Student: The target is mRNA interferase from Cyanobacteriota, with this sequence: MRRGEIWLYNADPTVGDEISKTRPCIIVNNDDIGTLRLKVIVPITGWNEVFAQVPWMIRIEPTAENNLSKLSTADTFQIRSVSQQRLIKQVGTVSEEIMKEISNALAIVLNIK

The starting minibinder has this sequence: DEIERRIRRFPSKRVREDLRFLRRQGLSEKFMYALLKLGEEDPEMFLRVLSFLVNRAKRRAAQ

Here is the predicted structure of the unmutated complex.
């Protein structure tokens, strides 16, 4: 499990109704930070054109390397630490360009100057 | 009109007022339809995006 990999992860169900589903996410933690039990991830969801105006939403087009089936979004506001036991399988990788965009978006979310 | 009819379907008065405010800021009809679709399909994501768009528009109007 390394930074820039896309994994399916076991997400918590939403309140009040929905069956828990696996969802794709991007591993974003520094590979040199010392625990094998926790990963920091950014969830992937579907793309909506309004997200072009939302600075923490990163558009991801399907590629051979990422194996996404449709236009997608890295939602950096929903960054979370998860047990690596929630990570089920690797489905692909994102480009270094997308990882740079995610990092810039996280700086906005976290008010890093 | 169709945009107003879809706005009226939202149960929260505050949400309806915010959508009308954004429409008055001159957003395209295409953008408004995409925003309404988000609100119908993913209400929690929609509320976060709506709040951001409204706050940004208010800051721009105050400048």
């Amino acid at each position: 499990m390394r930074r820039g990999e896309i994994w399916l992860y076991n997400a918590d169900p939403t309140v009040g109704d929905e069956i828990s589903k696996t969802r794709p996410c991007i591993i974003v933690n520094n590979d040199d930070i010392g625990t094998l039990r926790l990963k920091v991830i950014v969830p992937i969801t579907g793309w909506n054109e309004v997200f072009a105006q939302v600075p923490w939403m990163i558009r991801i087009e399907p590629t051979a390397e990422n194996n996404l089936s449709k236009l997608s979004t890295a939602d950096t506001f929903q960054i979370r630490s998860v047990s690596q036991q929630r990570l089920i399988k690797q489905v692909g990788t994102v480009s270094e360009e997308i990882m740079k965009e995610i990092s810039n978006a996280l700086a906005i979310v976290l008010n890093i100057k | 009109d169709e945009i107003e009819r879809r706005i009226r379907r939202f149960p929260s008065k505050r949400v309806r007022e915010d959508l009308r405010f954004l429409r008055r800021q001159g957003l395209s009809e295409k953008f408004m339809y995409a925003l309404l679709k988000l609100g119908e399909e993913d209400p929690e994501m929609f509320l976060r995006v709506l709040s951001f768009l409204v706050n940004r528009a208010k800051r721009r109007a105050a400048q």

Tutor: Every structure and change in binding we discuss is computed rather than measured.

Student: The binder's Leu38 rests against the target's Phe51. With L38K, does the binder become less sticky toward the target?

Tutor: Yes, it is predicted to be far less sticky. The mutant has no reliable modelled position on the target. Lysine probably puts a charge where the aromatic ring needs a nonpolar partner.

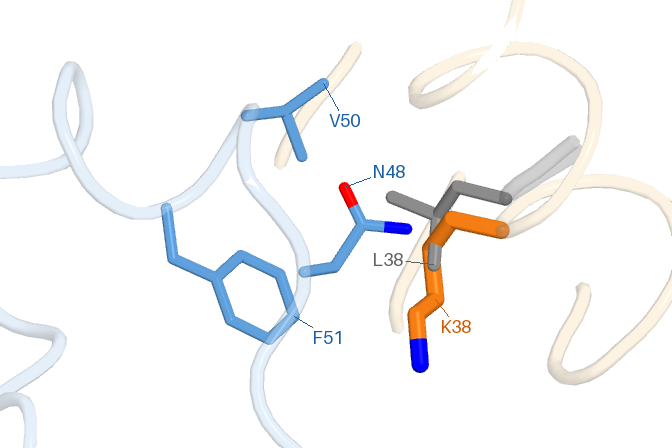
L38K, with the old side chain in gray, the new one in orange, and the target's Asn48, Val50 and Phe51 in blue. Each close-up shows one of several predicted models, with close polar atoms joined by dashes; the text counts only contacts that most of the models share.

Student: The binder's Phe52 lies against the target's Pro55 and Trp56. Does F52V damage the interface?

Tutor: Yes, predicted binding suffers badly, and no convincing complex emerges. Proline and tryptophan offer broad surfaces for an aromatic ring, and valine is probably too short to cover them.

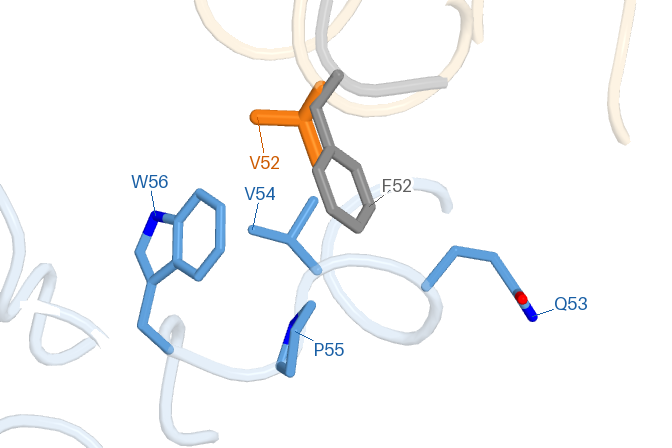
F52V beside the target's Gln53, Val54, Pro55 and Trp56.

Student: Leu35, in the binder's third helix, touches the target's Val50. True or false: L35P strengthens binding.

Tutor: False; predicted binding gets weaker. Proline still meets Val50, and some contacts form elsewhere, but the binder's Arg48 loses the target's Phe77. Proline cannot donate a backbone hydrogen bond, so it may distort the helix.

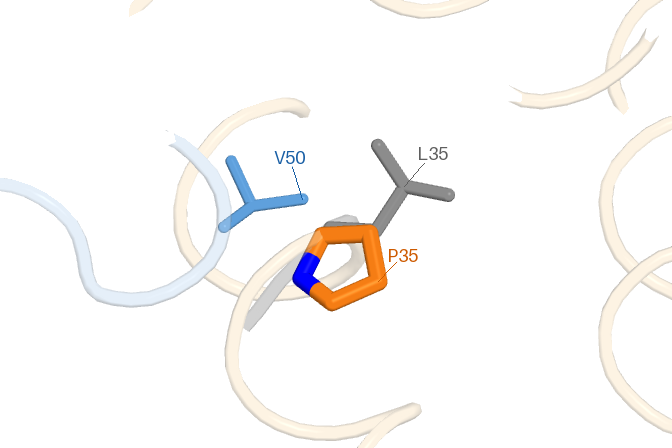
L35P beside the target's Val50.

Student: The binder's Arg48 leans on the target's Phe77. Is the R48M mutant less sticky?

Tutor: No, it is predicted to be about equally sticky, so the parent sequence, our best so far, stays unchanged. Methionine keeps the Phe77 contact and also reaches the target's Trp56. This suggests that a long side chain serves here with or without a charge.

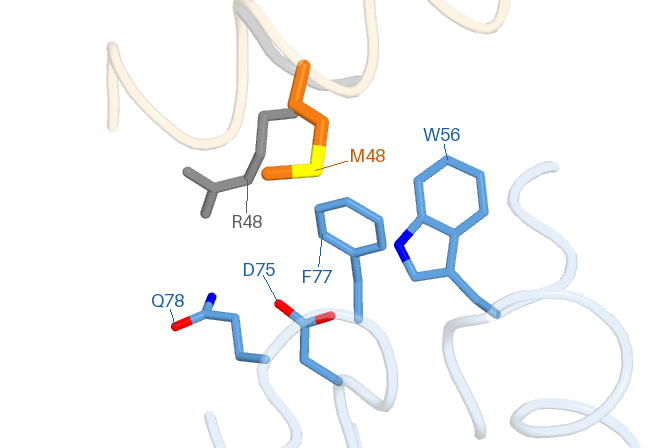
R48M with the target's Trp56, Asp75, Phe77 and Gln78.

Student: The binder's Leu35 contacts the target's Val50, while its Leu53 only grazes the target's Gln53. Do L35S and L53E together damage the interface?

Tutor: Yes, binding is expected to suffer greatly, and the binder's placement becomes uncertain. Replacing two leucines with polar residues may weaken the interface, the fold or both, but this mutant cannot separate their effects.

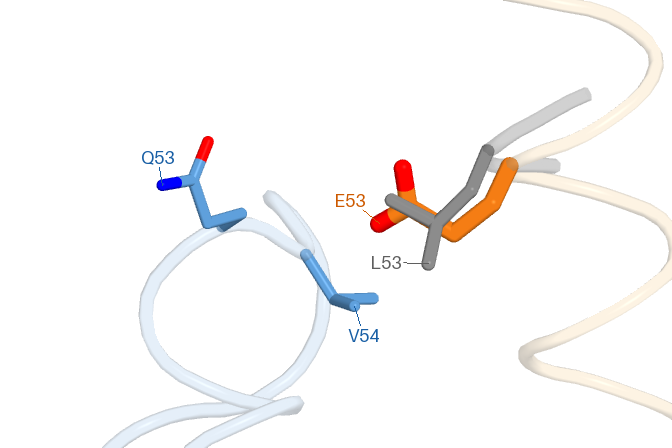
L53E near the target's Gln53 and Val54.

Student: True or false: L35F, at the binder leucine that meets the target's Val50, strengthens binding.

Tutor: False; computed binding gets weaker, with no dependable arrangement of the two proteins. Phenylalanine is hydrophobic too, so the trouble may be fitting its larger, rigid ring.

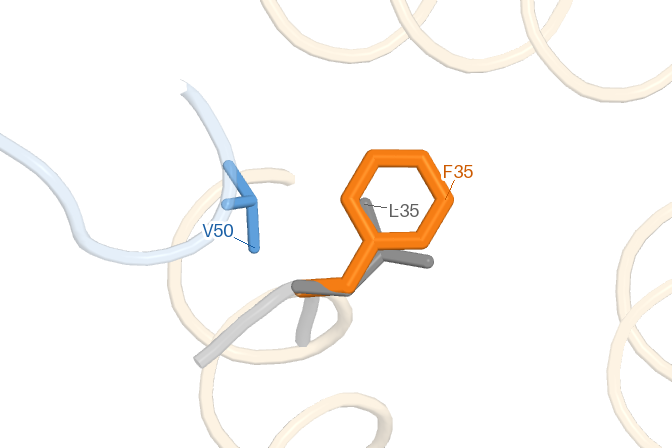
L35F next to the target's Val50.

Student: Returning to the binder's Leu38, against the target's Phe51, does L38M make the binder less sticky?

Tutor: Yes, less sticky in the prediction. Methionine keeps Phe51 and adds the target's Asn48 and Val50, so the contacts alone don't explain the loss. Holding its flexible chain still may cost more than the extra contacts return.

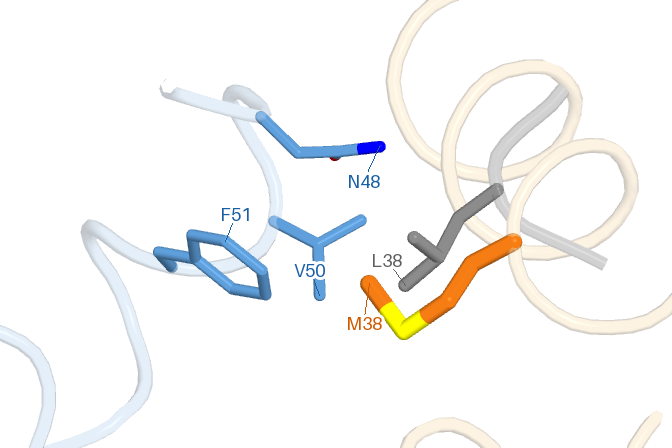
L38M with the target's Asn48, Val50 and Phe51.

Student: Would L38F, replacing that same partner of the target's Phe51, damage the interface?

Tutor: Yes, modelled binding suffers, and the mutant cannot be placed with confidence. With lysine, methionine and phenylalanine all falling short, this site seems to favor leucine's shape as well as its nonpolar character.

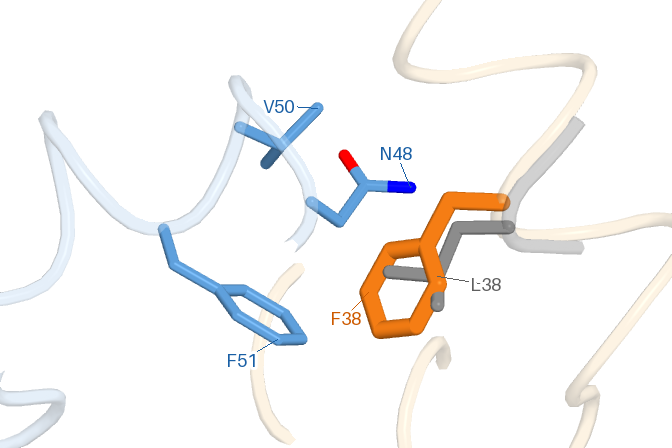
L38F with the target's Asn48, Val50 and Phe51.

Student: The backbone of the binder's Ala34 hydrogen-bonds to the target's Asn48. True or false: A34M strengthens binding.

Tutor: False; binding is predicted to weaken. Methionine meets the target's Glu49, but the binder's Leu35 and Leu38 lose the target's Val50 and Phe51. Alanine's small size probably lets the helix sit close enough for both leucines to reach.

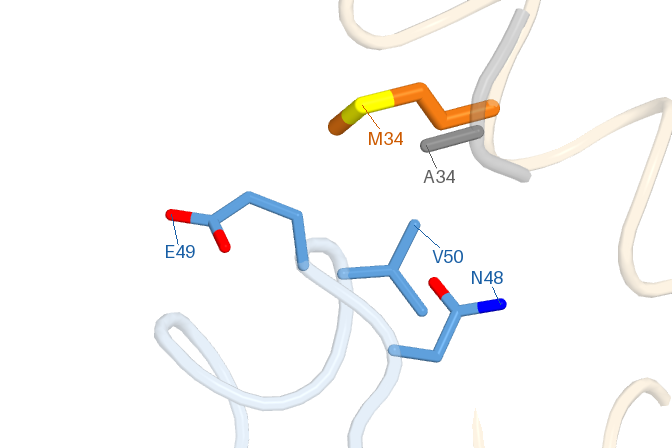
A34M beside the target's Asn48, Glu49 and Val50.

Student: The binder's Lys37, in the third helix, has no lasting contact with the target. Does K37D make the binder less sticky?

Tutor: No, it is predicted to become stickier, and K37D enters the parent sequence. Aspartate has no lasting contact either, so direct contacts don't explain the gain. Reversing the charge might improve electrostatics within the binder or at a distance from the target.

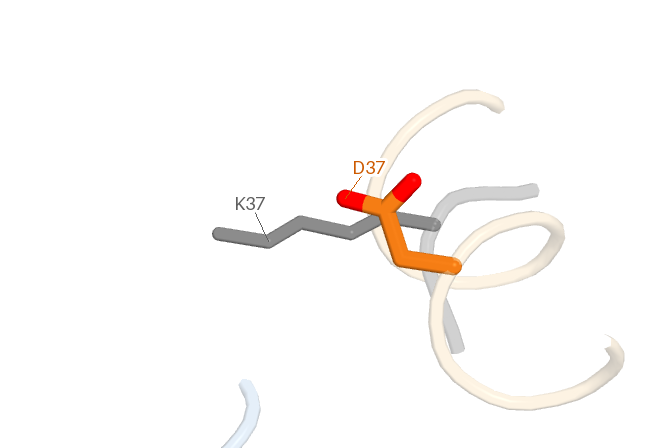
K37D, with no target residue close enough to be drawn.

Student: The binder's Glu29 and Pro43 also lack consistent target contacts. Do E29D and P43E together damage the interface?

Tutor: No, they benefit predicted binding, and both join the parent sequence. Neither new residue holds onto the target, but the binder's Lys30, Phe31 and Ala34 now meet the target's Glu49, while Phe31 leaves the target's Val50. The helices may settle differently, though neither substitution can be credited alone.

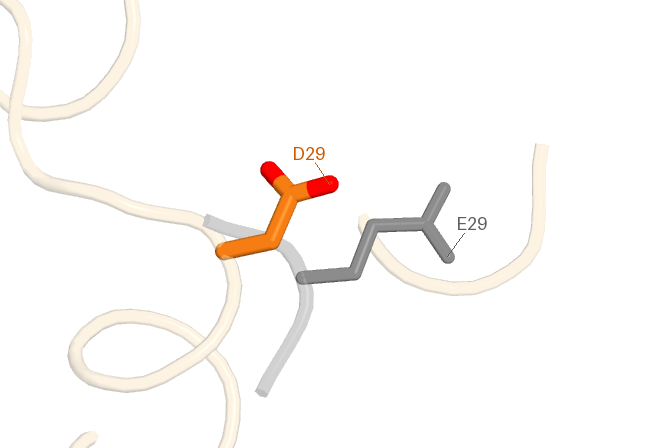
E29D, with no target residue near enough to show.

Student: In this new parent sequence, Leu35 still touches the target's Val50. True or false: L35F strengthens binding here.

Tutor: False; predicted binding gets much weaker. The ring reaches Val50, but the binder's Phe31 loses the target's Gln53, and the binder's Ala34 loses the target's Glu49 and Val50. The added bulk plausibly pushes its neighbors away.

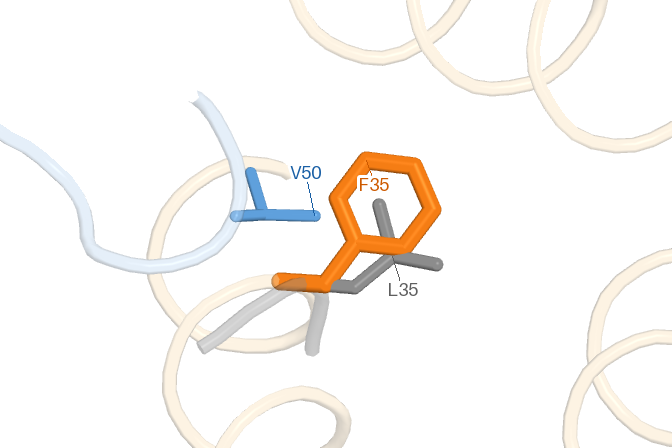
L35F in the updated parent sequence, beside the target's Val50.

Student: The binder's Leu53 only brushes the target's Val50 and Gln53. Is the L53Q mutant less sticky?

Tutor: Yes, far less sticky by prediction, with no trustworthy bound arrangement. Such light contacts hardly explain so large a loss. Leucine may support the packing of the binder's helices or shield the interface edge from water, jobs a polar glutamine would do poorly.

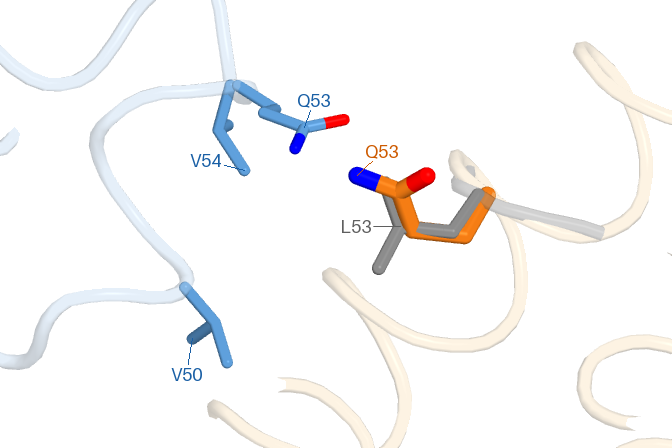
The binder's L53Q near the target's Val50, Gln53 and Val54.

Student: Can you tell me whether L35Y, again replacing the leucine against the target's Val50, damages the interface?

Tutor: Yes, computed binding suffers severely, and the binder finds no well-defined position. Tyrosine probably shares phenylalanine's trouble with bulk and adds a hydroxyl that is costly to bury.

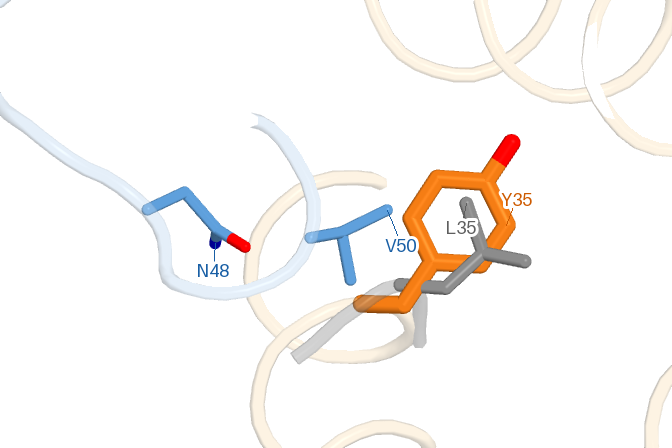
L35Y with the target's Asn48 and Val50.

Student: The binder's Phe31 lies against the target's Glu49 and Gln53. True or false: F31N strengthens binding.

Tutor: False; predicted binding is essentially unchanged, and the parent sequence stays. Asparagine keeps only the Gln53 contact, while the binder's Val49 and Phe52 gain the target's Phe51 and Val54, respectively. An aromatic ring seems dispensable beside these polar target residues.

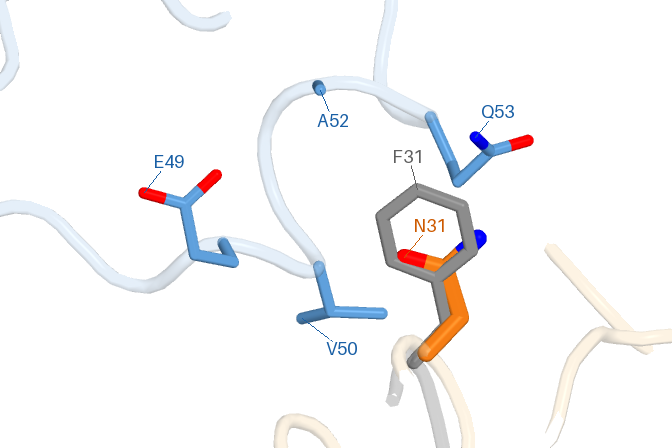
F31N with the target's Glu49, Val50, Ala52 and Gln53.

Student: And with F31L, replacing the same ring beside the target's Glu49 and Gln53, is the binder less sticky?

Tutor: No, it is predicted to be stickier, and F31L is carried forward. Leucine keeps both contacts, although the binder's Lys30 and Ala34 lose the target's Glu49, and Ala34 also loses the target's Val50. The contacts don't account for the gain. Perhaps leucine fits more easily than phenylalanine while favoring a helix more than asparagine does.

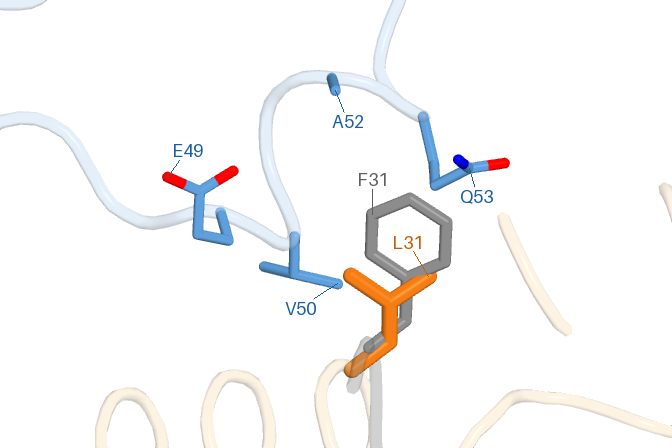
F31L with the target's Glu49, Val50, Ala52 and Gln53.

Student: The binder's Leu31 now meets the target's Glu49 and Gln53, and its Leu53 skims the target's Val50 and Gln53. Do L31M and L53S together damage the interface?

Tutor: Yes, binding is expected to suffer greatly. Methionine retains only Glu49, and serine has no stable target contact, though the binder's Val49 gains the target's Val50. Harm from losing Leu53 would agree with L53Q, but L31M may contribute too.

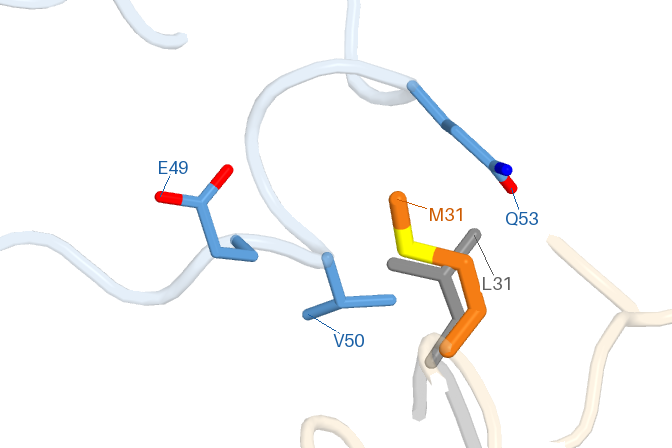
L31M beside the target's Glu49, Val50 and Gln53.

Student: The binder's Phe52 covers the target's Pro55 and Trp56, and its Arg56 hydrogen-bonds to the backbone and side chain of the target's Gln53. True or false: F52W with R56I strengthens binding.

Tutor: False; modelled binding gets weaker. Tryptophan keeps both ring contacts and hydrogen-bonds to the Gln53 backbone, while isoleucine makes no persistent contact. Losing arginine's bonds may outweigh anything tryptophan adds, but the pair leaves that unresolved.

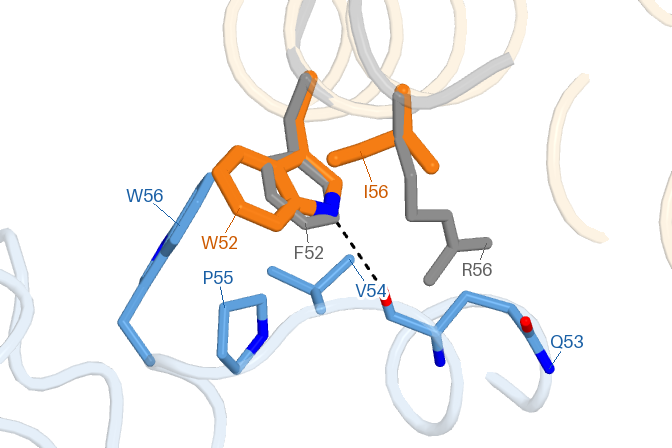
F52W and R56I with the target's Gln53, Val54, Pro55 and Trp56.

Student: With R56M alone, replacing the arginine that bonds to the target's Gln53, is the binder less sticky?

Tutor: Yes, it is predicted to be less sticky. Methionine makes no sustained target contact. It is long but lacks arginine's hydrogen-bond donors, which suggests that those bonds matter.

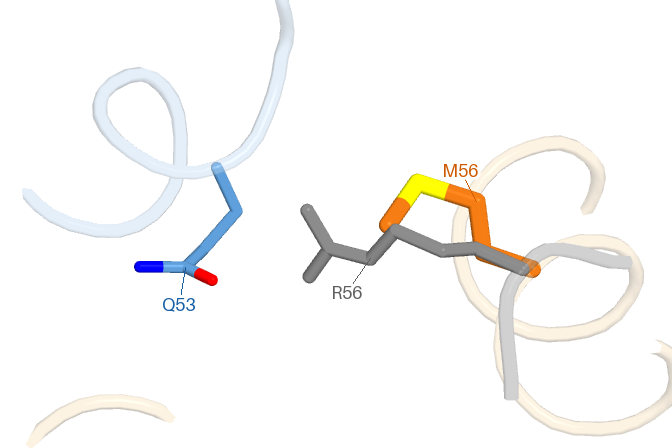
R56M near the target's Gln53.

Student: Which design is best overall?

Tutor: The parent sequence carrying E29D, F31L, K37D and P43E. It is predicted to bind far better than the starting design, with a confidently modelled interface. Its sequence is: DEIERRIRRFPSKRVREDLRFLRRQGLSDKLMYALLDLGEEDEEMFLRVLSFLVNRAKRRAAQ

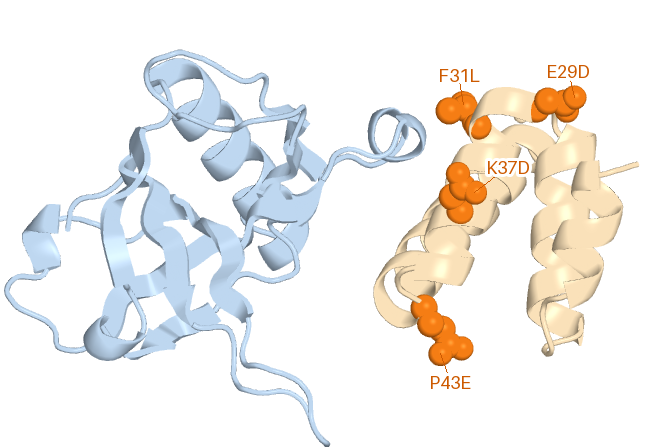
The whole final complex, with the target in pale blue, the binder in pale orange, and side chains that differ from the start as orange spheres.

Student: What does this target want from a binder?

Tutor: The predictions favor closely fitted nonpolar side chains, supported by hydrogen bonds. On the binder's third helix, that means Leu35 against the target's Val50, Leu38 against its Phe51, and a small Ala34 whose backbone bonds to its Asn48. Leucine is also favored at binder position 31, beside the target's Glu49 and Gln53.

On the fourth helix, they favor aromatic Phe52 over the target's Pro55 and Trp56, Arg56 bonding to its Gln53, and Leu53 despite its light contact. Binder position 48 accepts arginine or methionine against the target's Phe77. The binder's Met45 meets the target's Phe51 and Met57, and the binder's Val49 meets the target's Val54, but no mutant tests either position. Away from direct contact, the predictions favor Asp37 and the pair of Asp29 and Glu43 in the binder.

They disfavor aromatic rings at binder positions 35 and 38, proline at 35, lysine or methionine at 38, bulk at 34, a short side chain at 52, polar residues at 53 and nonpolar ones at 56. Extra contacts alone do not ensure better predicted binding on this surface, where shape appears to matter as much as hydrophobicity.